# Side-chain substitutions in a minibinder against an ArnR1-like winged helix-turn-helix protein

Target, an ArnR1-like winged helix-turn-helix domain-containing protein from Methanomicrobia: MNTEGMPLWKGTLDIPPKIGDDTKKMKRGVSTRSRWEIIQDILDVIVTTENRAKKTRIMKMAYLDWKNFQRHFGFLIDSGFIVEIDDPSEGTVYGLTRRGKELRSKLKDLELVVSV

Starting binder, 63 residues: DEESEETRKERRKLFLKAIKDLISIAGIVDKEMFEFLKKKIEENFPPEERKILYKKLEEFFKA

This is the structural model for those sequences.
């Protein structure tokens, strides 16, 4: 049962493969991004993949482990910033909604206003 | 760096508008959003402008 009240992203989805990667566990500074920096990264990945991104690609390119990814991705879906798209040819992909594009735009505006 | 006072005021206005719009779209006014925005002020504005900006930020989060 995957109603709106249940934020589910469990597709294939179990635990994403760790990218081989004990080599990264010593990088504690990488895991200190704030929630809103992580959100900005997730939104950017989706836009740069033509607004049709596979879930595992988003997690990989935003440098998230599955626990943090599930938390933030679930928030973005539940809040209406990201939508799941079932494409007959591409399978399940994700895109920003209008509200998601506005969220990203406002995050970008903060950067652009101070870019002198 | 040789911007007029009016130009600097306009930039502060635009920045505060962007914050207000962000808060409205995000729908969340929490500690993490506050700290994120406070950090943006610290990274991007000279010290003499920060007090005014912090005051206005606090007003957004207390309303």
């Amino acid at each position: 049962m995957n109603t709106e009240g249940m934020p589910l992203w469990k597709g294939t989805l179990d635990i994403p493969p760790k990218i081989g990667d004990d080599t990264k566990k010593m990088k504690r500074g990488v895991s200190t991004r704030s929630r809103w920096e992580i959100i900005q990264d997730i939104l950017d990945v989706i836009v740069t993949t033509e607004n049709r991104a596979k879930k595992t690609r988003i997690m990989k390119m935003a440098y998230l482990d599955w626990k943090n990814f599930q938390r933030h991705f679930g928030f973005l879906i539940d809040s209406g910033f990201i939508v799941e798209i079932d494409d007959p040819s591409e399978g399940t992909v994700y895109g920003l909604t209008r509200r998601g594009k506005e969220l990203r735009s406002k995050l970008k505006d903060l950067e652009l206003v101070v870019s002198v | 760096d040789e911007e007029s006072e009016e130009t600097r005021k306009e930039r502060r206005k635009l920045f505060l508008k962007a914050i207000k719009d962000l808060i409205s779209i995000a729908g969340i006014v929490d500690k993490e959003m506050f700290e994120f925005l406070k950090k943006k002020i610290e990274e991007n504005f000279p010290p003499e402008e920060r007090k005014i900006l912090y005051k206005k930020l606090e007003e957004f989060f207390k309303a």

The site on the target is a hydrophobic strip running from Trp36 and Phe75, across helical Leu103, Leu107 and Leu110, to a tail bearing Val113, Val114 and Val116. Charged residues, including Glu37, Lys106, Asp109 and Glu111, line its edges. The binder covers it with helices 1 and 2 and the loop between them. All structures here are modeled, so read every effect on binding as a prediction.

## Leu14Ile

Leu14Ile, in binder helix 1, leaves predicted binding essentially unchanged. Leucine rests against target Val113, whereas isoleucine, which branches closer to the backbone, finds no stable partner. Elsewhere, the binder loses packing on target Val114 and gains contacts with Leu110 and Glu111, which may even things out. The starting design stays.

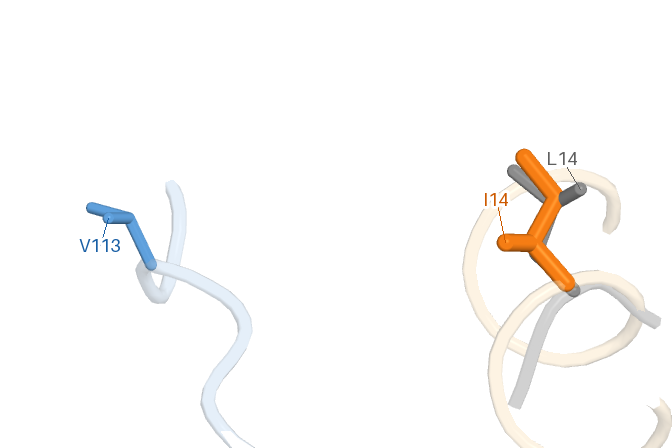
Binder Leu14Ile beside target Val113, with the old side chain in gray, the new one in orange and the target's residues in blue. Only one of the repeated predictions is pictured each time, with dashes for its possible hydrogen bonds; the text counts only contacts that most of the models share.

## Leu22Asp and Asn44His

With Leu22Asp in helix 1 and Asn44His in helix 2, predicted binding is far weaker. Originally, binder Leu22 lies against target Lys106 and Leu107, and binder Asn44 against Val114. The variant cannot be placed reliably, so its contacts are unknown. Burying a carboxylate on the hydrophobic strip is a likely cost, although the histidine may contribute too.

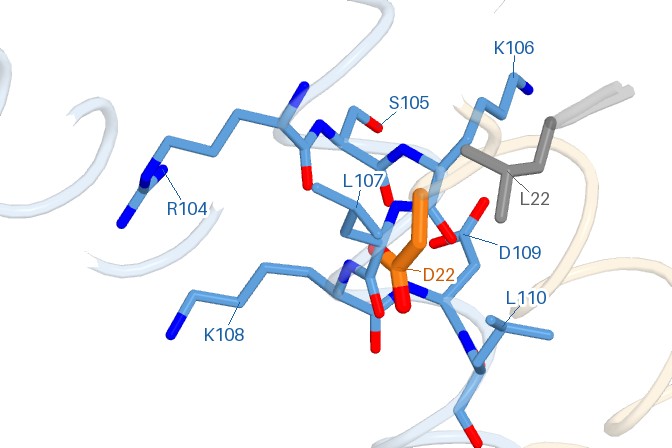
Leu22Asp, with the variant overlaid on the earlier pose, near target Lys106, Leu107 and Leu110.

## Asp21Gln

The predicted effect of Asp21Gln in helix 1 is neutral. Glutamine still leans on target Lys106 but gives up the aspartate's salt bridge to it, and binder Ala18 loses touch with target Asp109. That ion pair seems dispensable, as is common where water competes for the charges.

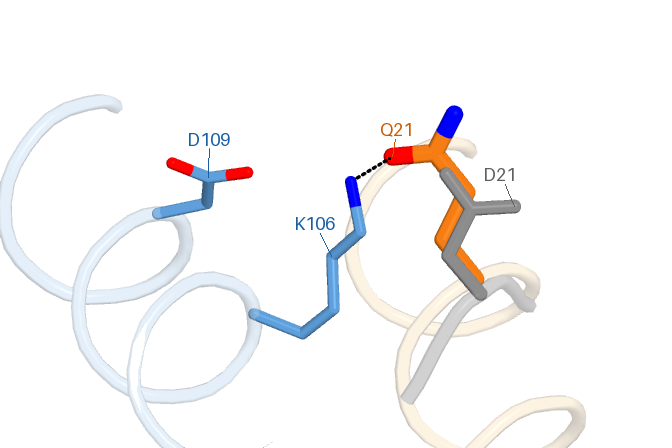
Asp21Gln with target Lys106 and Asp109.

## Arg11Glu and Phe15Gln

The variant pairing Arg11Glu with Phe15Gln, both in helix 1, underperforms badly in silico. In the starting design, Arg11 meets target Val116, while Phe15 covers target Leu110, Val113 and Val114. No dependable bound arrangement emerges afterward. A polar amide is plausibly a poor match for those aliphatic side chains, but its effect cannot be separated from the charge reversal.

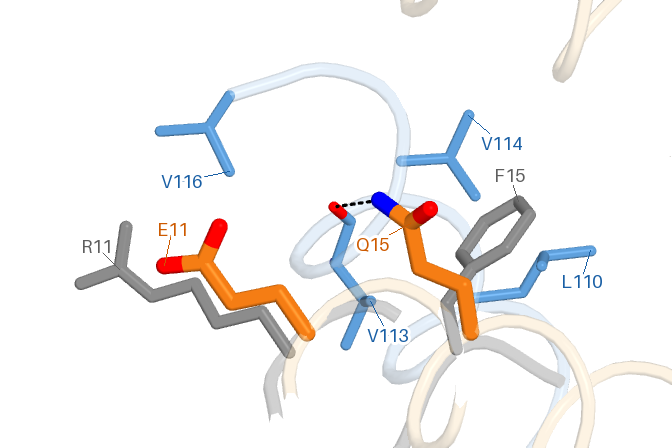
Phe15Gln and Arg11Glu with target Leu110, Val113, Val114 and Val116.

## Met33Tyr and Leu37Trp

Putting Met33Tyr and Leu37Trp into helix 2 reduces predicted binding. Binder Met33 originally sits against target Trp36, and binder Leu37 only grazes Leu110. The variant's position on the target is uncertain, leaving no new contacts to inspect. The larger rings may crowd the interface or the binder's own core, and either could be responsible.

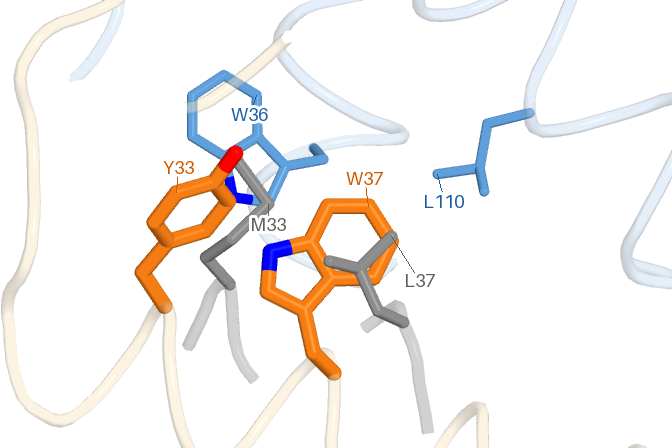
Met33Tyr and Leu37Trp with target Trp36 and Leu110.

## Phe15Leu

Phe15Leu performs about as well in silico as the starting design. Leucine keeps the ring's contact with target Val113 but not those with Leu110 and Val114, while binder Arg11 gains a hydrogen bond to the Val113 backbone. A smaller hydrophobic residue appears acceptable in this part of helix 1, perhaps helped by that bond.

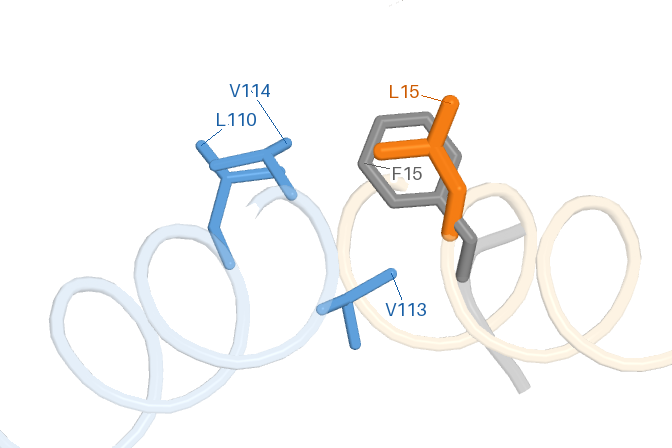
Phe15Leu beside target Leu110, Val113 and Val114.

## Asp21Gln and Ile28Leu

When Asp21Gln is combined with Ile28Leu, in the loop after helix 1, predicted binding hardly moves. Leucine retains target Phe75 but lets go of Trp36. Gln21 again touches target Lys106 without a salt bridge, and the bridge from binder Lys40 to target Glu111 also disappears. Since Asp21Gln alone is neutral, the loop seems to tolerate either isomer.

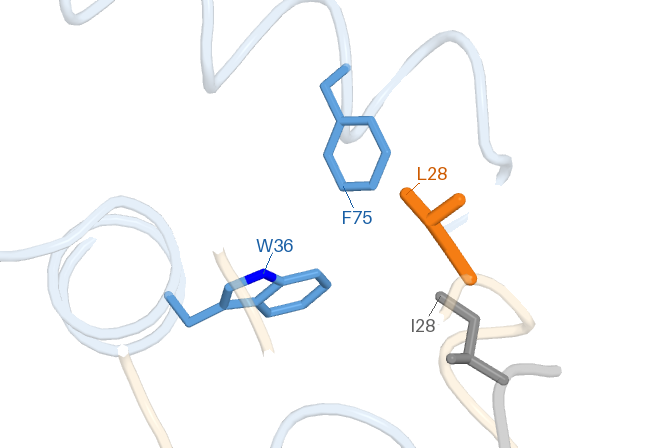
Ile28Leu with target Trp36 and Phe75.

## Leu37Glu

Leu37Glu in helix 2 has a negative predicted effect. Both side chains merely brush target Leu110, but other contacts vanish: binder Ala18 with target Asp109, binder Phe45 with Val114, and the salt bridge from binder Lys40 to Glu111. These scattered losses suggest that the leucine supports the packing of the binder's helices, which a charge would disturb.

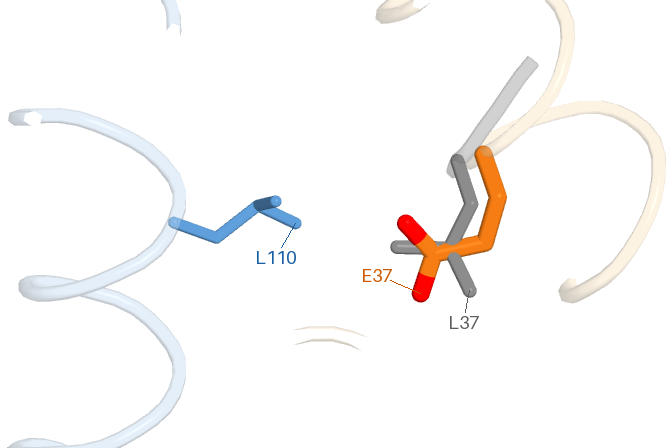
Leu37Glu near target Leu110.

## Lys40Tyr

Predicted binding is about the same with Lys40Tyr in helix 2. The lysine's salt bridge to target Glu111 gives way to ring packing against Leu110 and Val114. This position can evidently reach both the charged edge and the hydrophobic strip, and the trade looks roughly even.

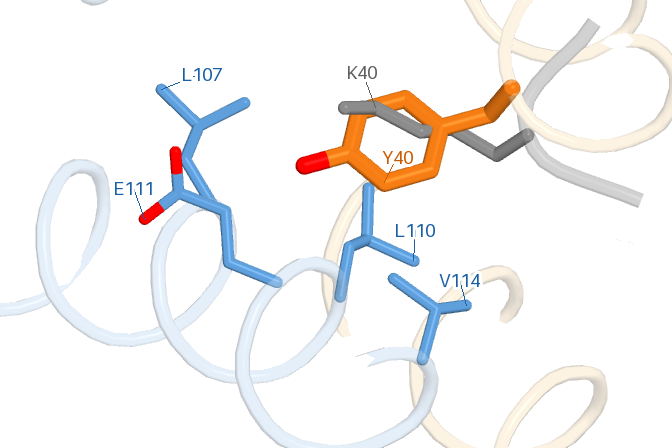
Lys40Tyr with target Leu107, Leu110, Glu111 and Val114.

## Arg11Tyr

Arg11Tyr in helix 1 makes no appreciable difference to predicted binding. The side chain moves from target Val116 to Val113 and Val114, while binder Leu14 and Phe15 lose their respective contacts with those valines. Helix 2 gains contacts with target Leu110, and binder Ala18 leaves Asp109. The tyrosine seems mostly to redistribute packing, and the starting sequence remains the best design so far.

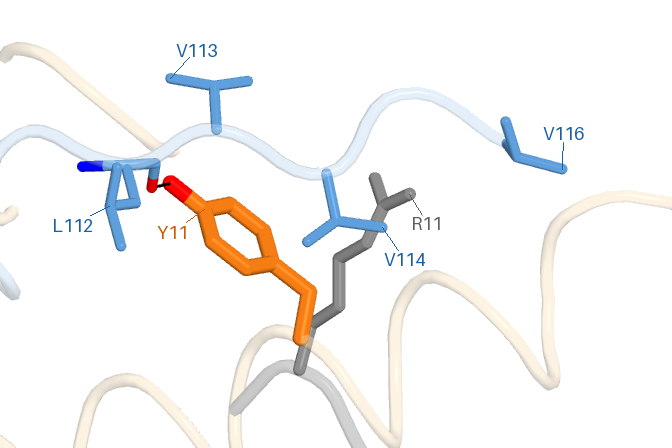
Arg11Tyr with target Leu112, Val113, Val114 and Val116.

## Leu22Phe

With Leu22Phe in helix 1, predicted binding is stronger. Where leucine meets target Lys106 and Leu107, phenylalanine spans Trp36, Leu103, Leu107 and Leu110. Binder Leu37 also settles onto Leu110, although binder Leu14 loses Val113. The larger ring probably fills hydrophobic space that leucine leaves open, which would also make aspartate a poor fit here. Phe22 is carried forward.

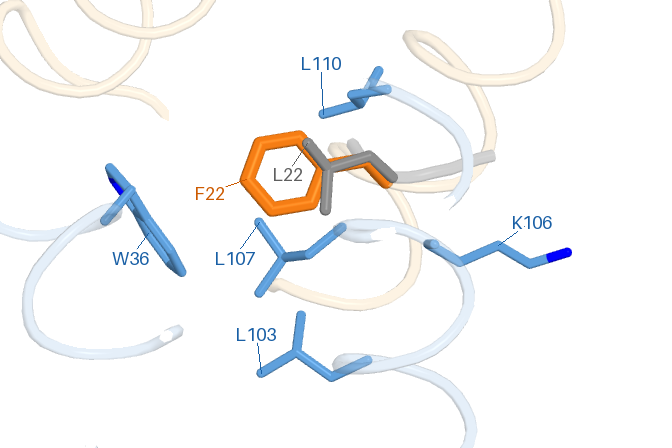
Leu22Phe among target Trp36, Leu103, Lys106, Leu107 and Leu110.

## Phe15Tyr

Adding Phe15Tyr to the Phe22 design improves predicted binding. In this background, binder Phe15 rests on target Leu110. Tyrosine preserves that packing and adds a hydrogen bond to the Leu110 backbone, while binder Phe45 loses target Val114. The likely advantage is a polar tip on a ring that still covers the leucine, a combination glutamine cannot offer. Tyr15 is kept.

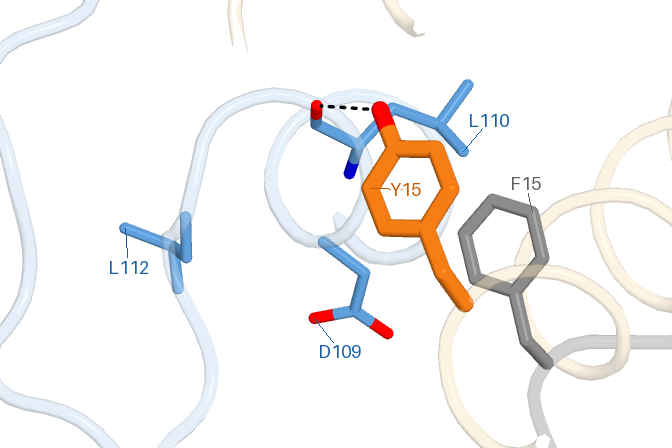
Phe15Tyr with target Asp109, Leu110 and Leu112.

## Ile25Val and Phe60Ile

The variant with Ile25Val in helix 1 and Phe60Ile in helix 3 outperforms the best design so far in silico. Valine touches target Glu102, Leu103 and Lys106 just as isoleucine does, and neither residue at binder position 60 holds a target contact. Binder Phe22 adds packing against Lys106, but the contacts do not really explain the gain or show which substitution matters. Both are carried forward.

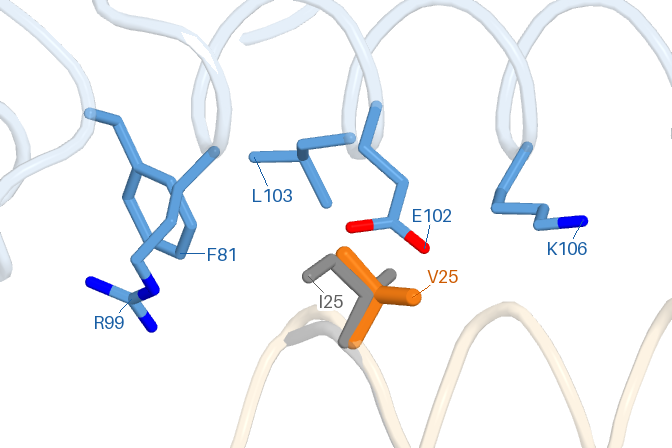
Ile25Val with target Phe81, Arg99, Glu102, Leu103 and Lys106.

## Ala18Arg and Asn44Leu

Together, Ala18Arg in helix 1 and Asn44Leu in helix 2 have a positive predicted effect. Alanine scarcely reaches target Asp109 and Leu110, whereas arginine hydrogen-bonds to the backbones of Asp109 and Leu112 and lies against Asp109 and Val114. At binder position 44, a hydrogen bond to the target's Leu110 backbone is exchanged for packing on Glu111. Binder Thr7 and Glu10 also pick up target Val116, and binder Arg11 picks up Val114.

Arginine suits the free carbonyls at the end of a helix and may help hold the target's tail in place, though neither substitution is tested alone. Both join the best design so far.

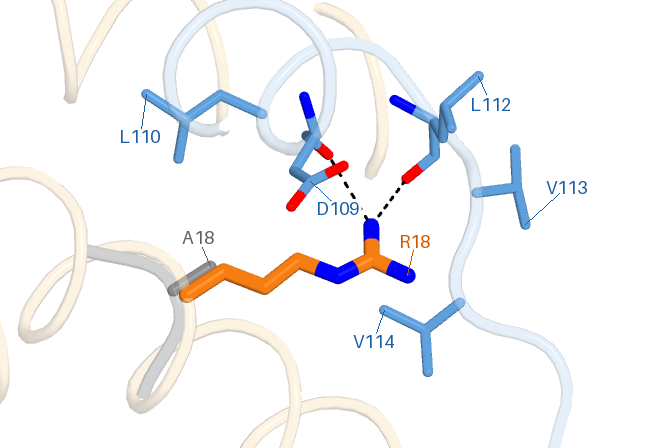
Ala18Arg with target Asp109, Leu110, Leu112, Val113 and Val114.

## Phe36Tyr and Lys39Tyr

Phe36Tyr and Lys39Tyr, both in helix 2, leave predicted binding about level. Binder Tyr36 keeps target Trp36, Glu37 and Leu107 and adds Leu110, but Tyr39 forfeits the salt bridge to Glu37 and only skims the target. Binder Glu32 gains salt bridges to target Arg35 and Arg71, while binder Asp30 loses its hydrogen bond to Trp36 and Leu44 slips off Glu111. Gains and losses appear to cancel, and the pair is not kept.

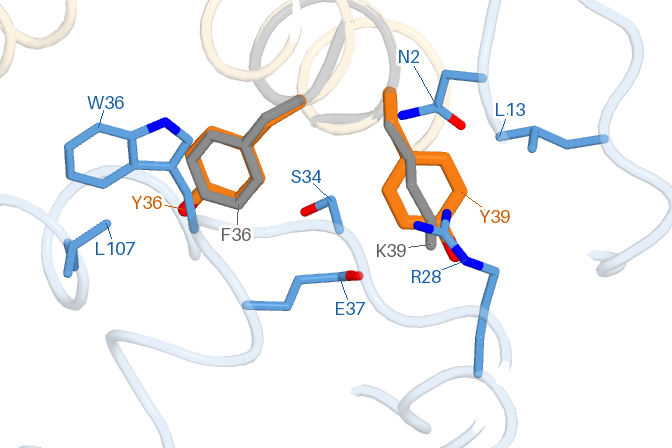
Phe36Tyr and Lys39Tyr, with the old binder overlaid on the new pose, near target Arg28, Trp36, Glu37 and Leu107.

## Lys20Arg

For Lys20Arg in helix 1, the predicted effect is negligible. Neither side chain engages the target consistently, and the positive charge is conserved, so there is little reason to expect a difference. Lysine stays.

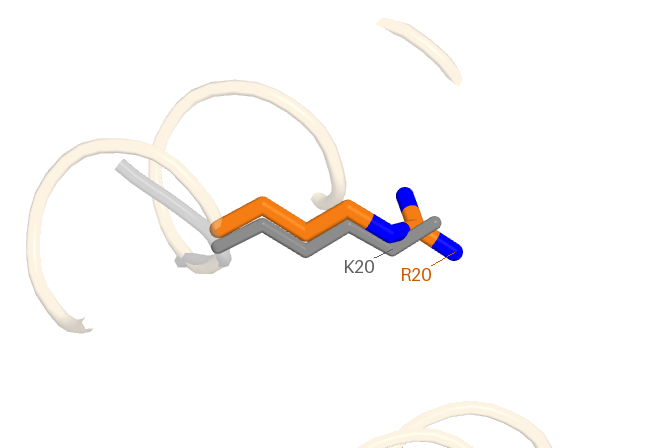
Lys20Arg, with no target residue close enough to be drawn.

## Leu44Phe

Leu44Phe in helix 2 roughly matches the best design so far in silico. The ring keeps leucine's contact with target Glu111 and extends to Leu112 and Val113. Extra packing on these loop residues may be worth little if they are mobile or exposed, and leucine is retained.

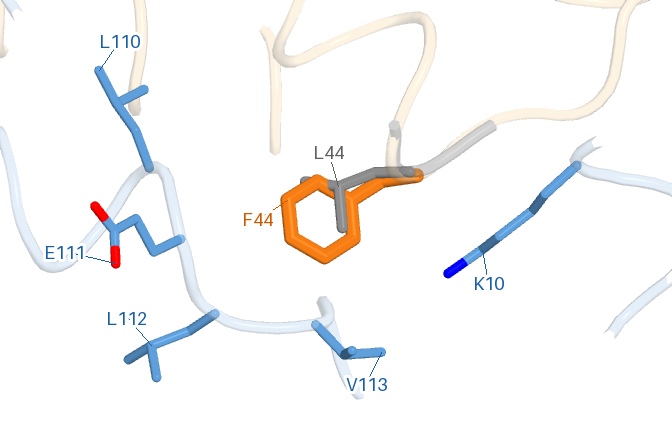
Leu44Phe, with the old binder overlaid on the new pose, near target Glu111, Leu112 and Val113.

## The final design

The overall best design carries Phe15Tyr, Ala18Arg, Leu22Phe, Ile25Val, Asn44Leu and Phe60Ile. Its predicted binding is far stronger than the starting design's, and its interface is modeled with confidence.

Final sequence: DEESEETRKERRKLYLKRIKDFISVAGIVDKEMFEFLKKKIEELFPPEERKILYKKLEEIFKA

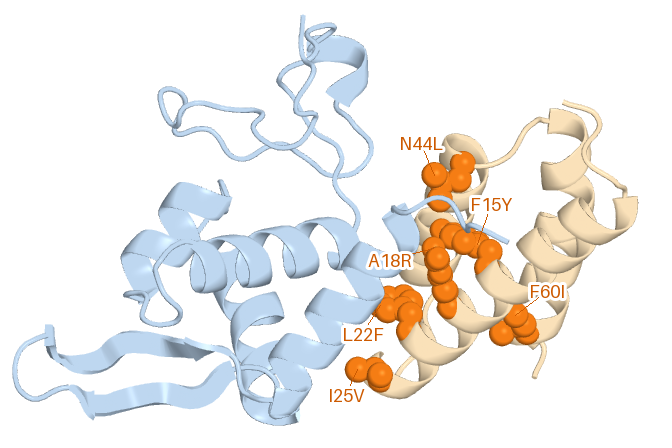
The whole final complex, with the target in pale blue, the binder in pale orange and side chains that differ from the start as orange spheres.

## What this target wants from a binder

The predictions favor a well-filled hydrophobic center. At binder position 22, phenylalanine does better than leucine, reaching from target Trp36 to Leu103, Leu107 and Leu110. Around it, binder Ala26, Ile28, Met33 and Phe36 enclose target Trp36, while aliphatic Val25 and Leu37 cover Leu103 and Leu110.

Where the target's helix gives way to its tail, the models favor side chains that both pack and hydrogen-bond to backbone. Tyrosine at binder position 15 is the cleanest example. Arginine at 18 fits the pattern, although its predicted gain comes jointly with Leu44. The edges are more forgiving: the salt bridges from binder positions 21 and 40 can be given up at little predicted cost, and aromatic rings at 11, 40 or 44 bring no clear benefit.

The predictions argue against a negative charge at binder position 37, even though that residue starts with little target contact. On the less certain evidence of paired substitutions, they also disfavor aspartate at 22 with histidine at 44, glutamine at 15 with glutamate at 11, and bulky aromatics at 33 and 37 together.